The target was a pyruvate/ketoisovalerate oxidoreductase catalytic domain-containing protein.

Target sequence: MPGKEFSVYLSGVGGQGLVLLSNVIGSACASAGIRAITGEQHGLSQRSGSINIHLRIGEQVRSPLIPIGGADALLALEALEALRYIEYLRPGGVVVMNTRIQHPVTETKAHMADKAARYMSAEDVKARLSQVTDKIAAVDALEIARRAGNPLTENIVMLGALATLEDFPVPEDALKQSVAENVPRKAVEVNLKAFDLGQAAAHDFLCNLVKCRKYSPG

Starting minibinder sequence: MILYNKYKFYGVDMSVDELKEYALKVAKKFIGEDVEITVELIEDGVKVIVRREGDEVTIEVYQMN

All structures and effects on binding here are a prediction model's estimates, and none was measured.

The first step was Y10E, which was predicted to destabilize the complex severely. On the binder's first strand, Y10 had rested against target G26, S27, A30 and A36 and made a backbone hydrogen bond with A36. With glutamate there, the binder could not be placed reliably on the target. A likely reason is that this patch of small, mostly nonpolar residues offered little to compensate a carboxylate for losing its water. The starting design remained the running best.

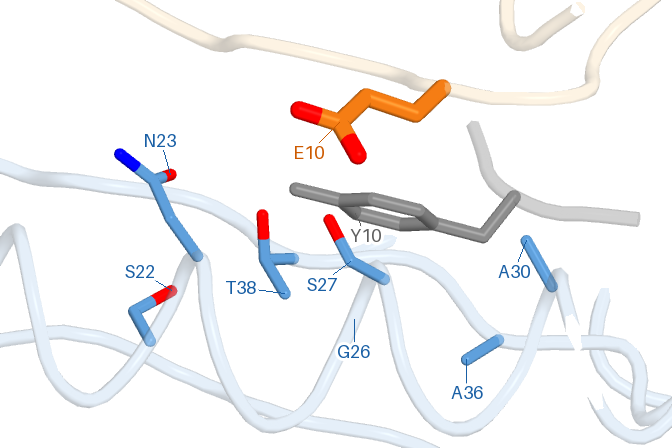
Y10E, with the variant laid onto the earlier pose, showing the old side chain in gray, the new one in orange and target residues including G26, S27, A30 and A36 in blue. Here and below, any dashes link polar atoms that lie close in one sampled model; only those that persist from model to model count as bonds in the text.

Under the next variant, F9L, interaction with the target was predicted to be favoured. Leucine sat against target I37, just as phenylalanine had from this strand position. The new contacts appeared elsewhere: binder Y7 and F30 reached target L65, and binder V26 met target P64. The smaller side chain may have let the strand and helix settle closer while still giving I37 a hydrophobic partner. F9L was carried forward.

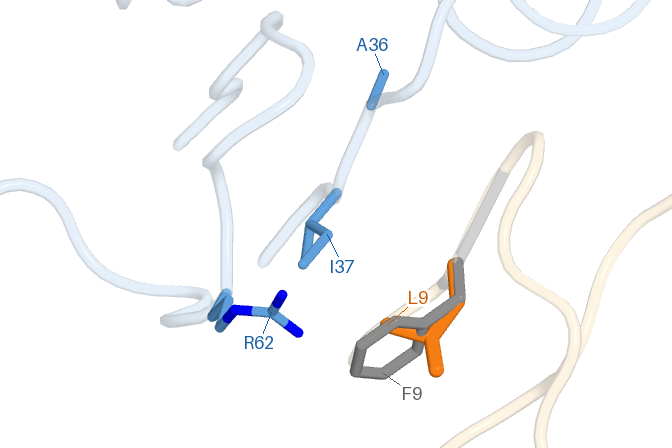
F9L beside target A36, I37 and R62.

Y10L, placed in the running best, shifted predicted binding sharply for the worse. The tyrosine had been lying against target G26 and A36, its backbone paired with A36, whereas the leucine variant had no dependable binding arrangement. Since leucine is uncharged, this suggested that being hydrophobic was not enough at position 10 and that shape mattered too. Y10 stayed.

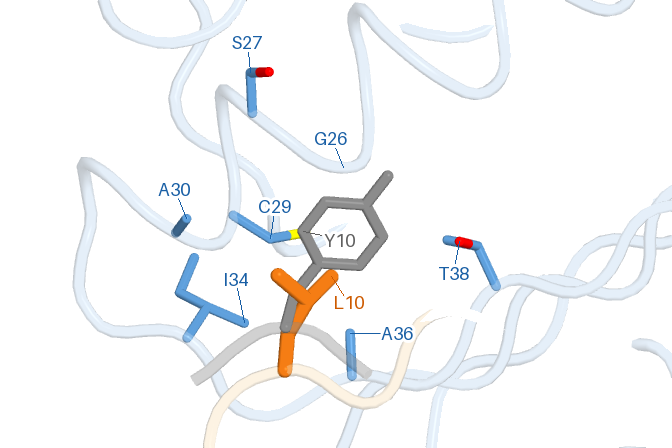
Y10L with target G26, C29, A30 and A36.

In the following step, N5E kept predicted binding about steady. Binder N5, on the first strand, had leaned on target Q41. Glutamate held that contact and added a hydrogen bond to Q41, whose amide is a natural partner for a carboxylate, while binder Y7 lost touch with target L65. The gain and loss may have cancelled, or the new bond may have been worth little in competition with water. The mutation was not kept.

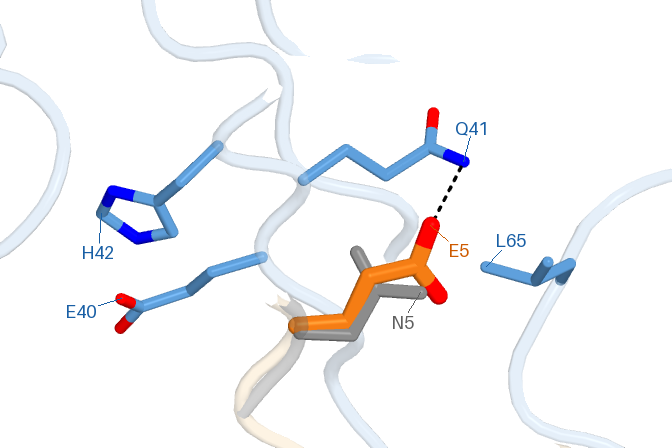
N5E near target E40, Q41, H42 and L65.

The computed outcome of Y10I was a less stable complex. Isoleucine preserved the tyrosine's backbone bond to target A36 and its contacts with G26 and A36, and it also reached C29 and A30, so the contacts alone did not explain the decline. Its β-branched shape suits a strand, which could be why it did less harm than leucine or glutamate, but a flat ring probably fitted better over the target helix at G26. The running best kept its tyrosine.

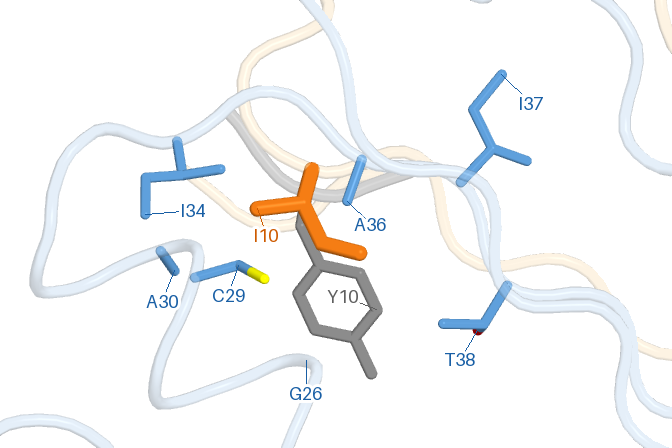
Y10I among target G26, C29, A30 and A36.

With Y4K and V26E made together, the modelled interaction was favoured. At strand position 4, lysine retained the backbone hydrogen bond with target H42 but gave up the tyrosine's packing against that residue. On the binder's helix, E26 lay against target P64 as valine had. Nothing in these contacts accounted for the gain. Charged side chains may have suited these sites if they were partly exposed to water, but neither mutation was tested alone, so neither could take the credit. Both entered the running best.

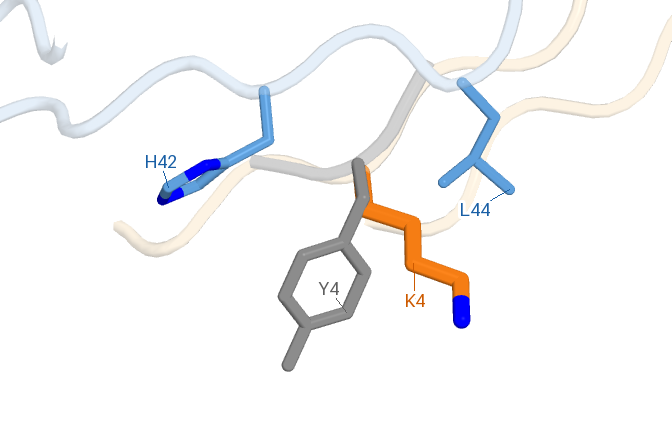
Y4K next to target H42 and L44.

N5F and E26H, added to the running best, left predicted binding roughly where it was. Phenylalanine still contacted target Q41 but could not supply the hydrogen bond that binder N5 had by then been making to the backbone of target H42. Histidine stayed on target P64 and extended to S63. The pair was tolerated, although opposing effects could have been hidden within it, and neither mutation was retained.

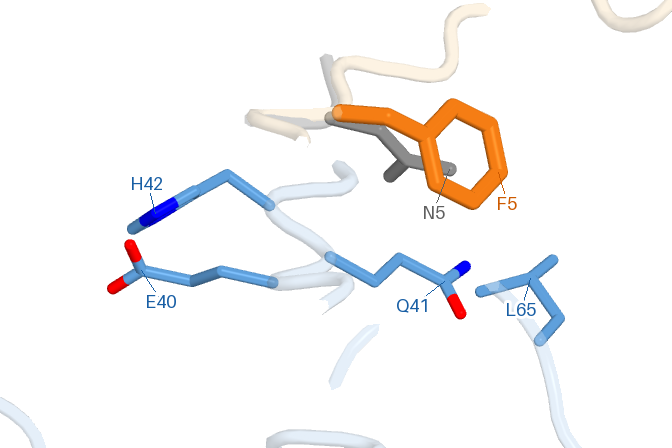
N5F with target E40, Q41, H42 and L65.

Next, I2V with K6E held computed binding about level. Near the beginning of the binder's strand, valine kept the isoleucine's contact with target L44 but lost the backbone bond to it. E6 preserved the lysine's backbone pairing with target E40, though it brought two negative charges close together, and binder Y10 picked up a contact with target A30. Tolerance of that charge reversal suggested that position 6 worked mainly through its backbone. The running best did not change.

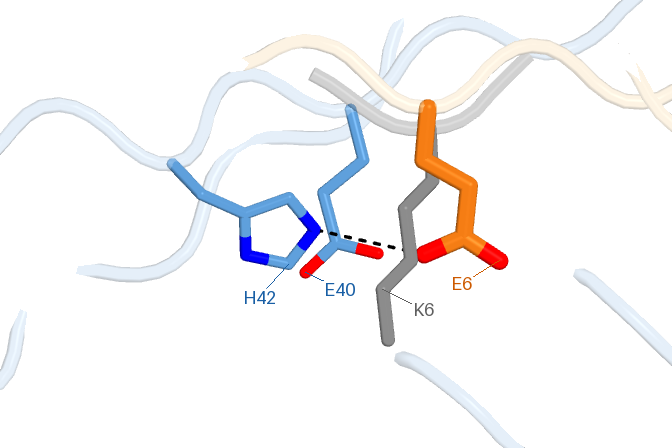
K6E beside target E40 and H42.

The predicted outcome of N5L plus Y7F was an essentially unchanged complex stability. Leucine rested on target Q41 without the asparagine's hydrogen bond to the H42 backbone. Further along the strand, F7 covered target G39 and P64 as tyrosine had but no longer reached L65, and binder I2 came away from target L44. Apparently neither the amide at position 5 nor the hydroxyl at position 7 was essential. This pair was also set aside.

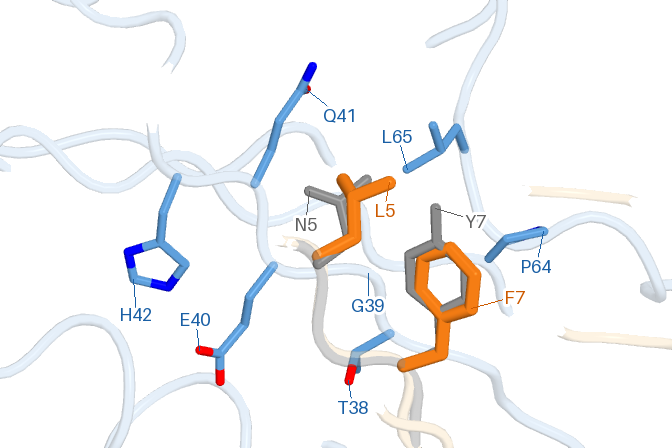
Y7F and N5L alongside target G39, Q41, H42, P64 and L65.

Under the variant carrying E26H and N65D, interaction was predicted to be strongly disfavoured. The binder sat differently on the target. Position 26 left target P64, and the histidine instead formed hydrogen bonds with S22 and E40 and pressed against S22 and T38. At the binder's C-terminus, N65 had only grazed target A30, and D65 found no lasting partner. E26H had been tolerated alongside N5F, which pointed toward N65D or the combination, though the aspartate was never tested alone. Both were dropped.

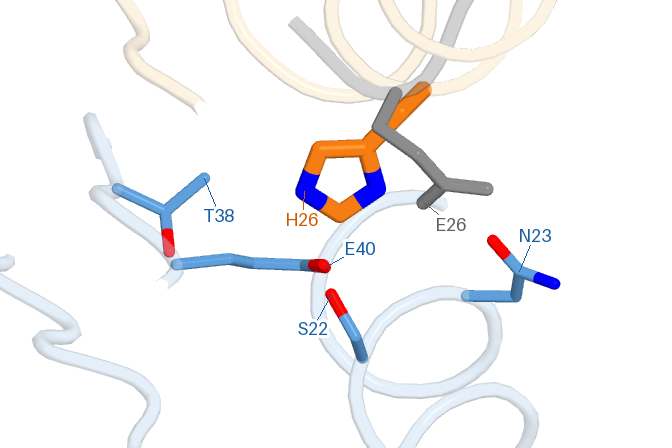
E26H with target S22, N23, T38 and E40, the old binder laid onto the new pose.

Y22L, placed in the running best, shifted modelled binding unfavourably. From the binder's helix, Y22 had donated a hydrogen bond to the backbone of target R62. Leucine, which is shorter and has no hydroxyl, only brushed the target loop at R62, S63 and P64. Holding that loop probably took both the reach and the polar tip of tyrosine, and Y22 was kept.

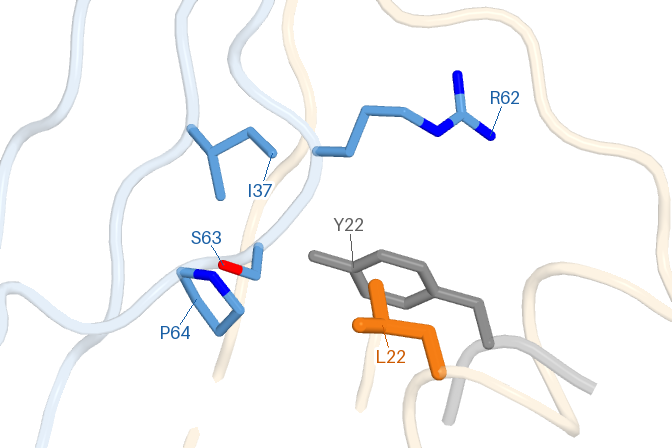
Y22L near target I37, R62, S63 and P64.

In the next step, E26M lowered predicted binding by a wide margin. Where glutamate had lain against target P64, methionine contacted target N23. The binder moved on the surface, and its I2 lost contact with target L44. Valine had also sat on P64 from this position, so hydrophobicity alone was an unlikely cause. A long, flexible nonpolar side chain may instead have encouraged a different and poorer placement. E26 remained.

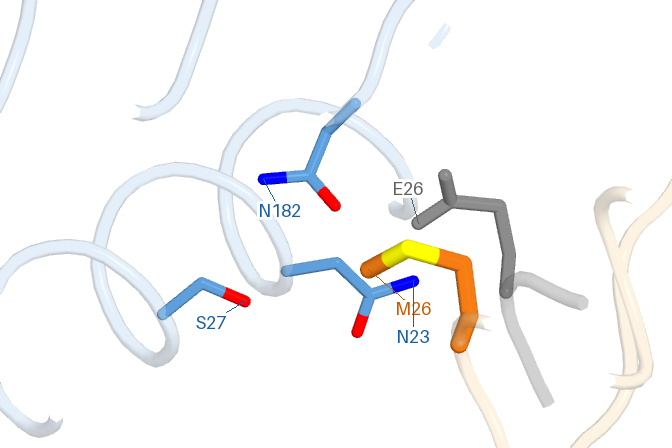
E26M with target N23, S27 and N182, the old binder laid onto the new pose.

The expected outcome of G11N was a more stable complex. In the loop just after the binder's first strand, glycine had made only glancing contact with target R35. Asparagine formed hydrogen bonds to the backbone of target C29, A30 and I34 and nestled against G33 and I34. The target helix ends here, and helix ends tend to leave backbone groups unpaired, so the amide plausibly acted as a cap. G11N joined the running best.

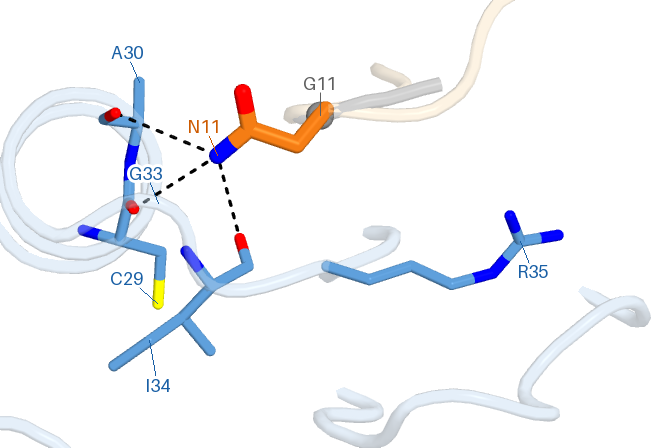
G11N among target C29, A30, G33, I34 and R35.

Under the I2Q variant, the predicted interaction was largely unaffected. In the running best, binder I2 only skimmed target G43, while glutamine at that position made a backbone hydrogen bond with target L44. Strand ends often fray, which may be why an extra bond there counted for little, much as losing it had seemed harmless in the I2V variant. The mutation was not adopted.

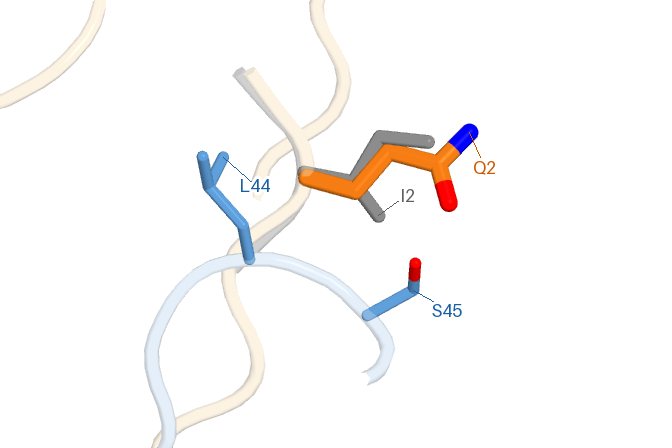
I2Q beside target L44 and S45.

L9K, introduced into the running best, shifted predicted binding very unfavourably. Leucine had been in contact with target I37, and with lysine no trustworthy placement of the binder emerged. Both phenylalanine and leucine had offered I37 a nonpolar surface, so the probable cost was burying a charge beside it, next to the paired strands. L9 was retained.

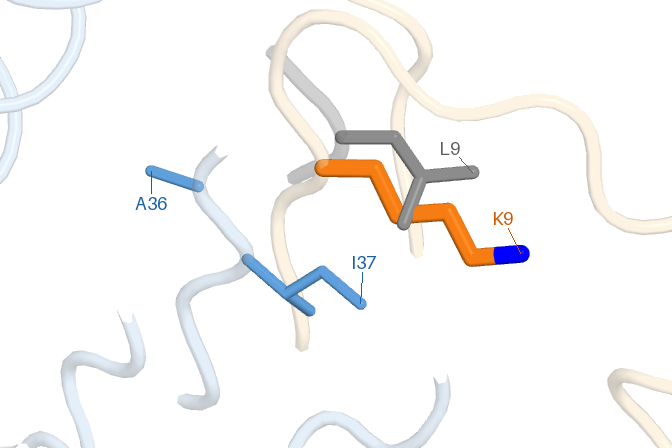
L9K next to target A36 and I37.

The best design in the series carried Y4K, F9L, G11N and V26E. It was predicted to bind far better than the start, and its interface was modelled with confidence.

Final sequence: MILKNKYKLYNVDMSVDELKEYALKEAKKFIGEDVEITVELIEDGVKVIVRREGDEVTIEVYQMN

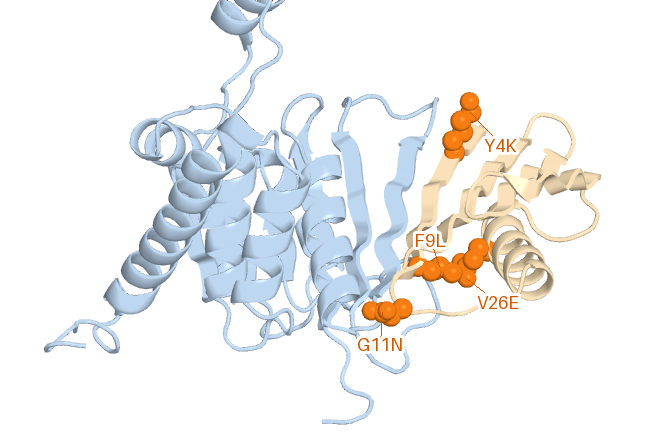
The whole final complex, with the target in pale blue, the binder in pale orange and the side chains that differ from the start as orange spheres.

Overall, the predictions favoured a binder that laid a strand along the target's own, with binder positions 4, 6, 8 and 10 pairing through the backbone with target H42, E40, T38 and A36. The most demanding side chains were at the far end of that strand. Position 9 called for a nonpolar residue against target I37, with leucine ahead of phenylalanine. Position 10 did best with tyrosine over target G26 and A36, and position 11 gained from an asparagine bonding to the backbone at the end of the target helix. Binder K8 also hydrogen-bonded to target N23, but it was never varied. Positions 2, 4, 5 and 6 accepted changes, and position 7 tolerated either aromatic residue tried against target G39 and P64, though most of that evidence came from paired mutations.

On the binder's helix, the predictions favoured staying on the target's R62 to L65 loop, with Y22 bonding to the R62 backbone, E26 against P64 and the unvaried F30 against L65. They argued against lysine at position 9, glutamate or an aliphatic residue at 10, leucine at 22, methionine at 26 and the E26H and N65D combination. Where the binder moved to a new placement, its fresh contacts came with much weaker predicted binding.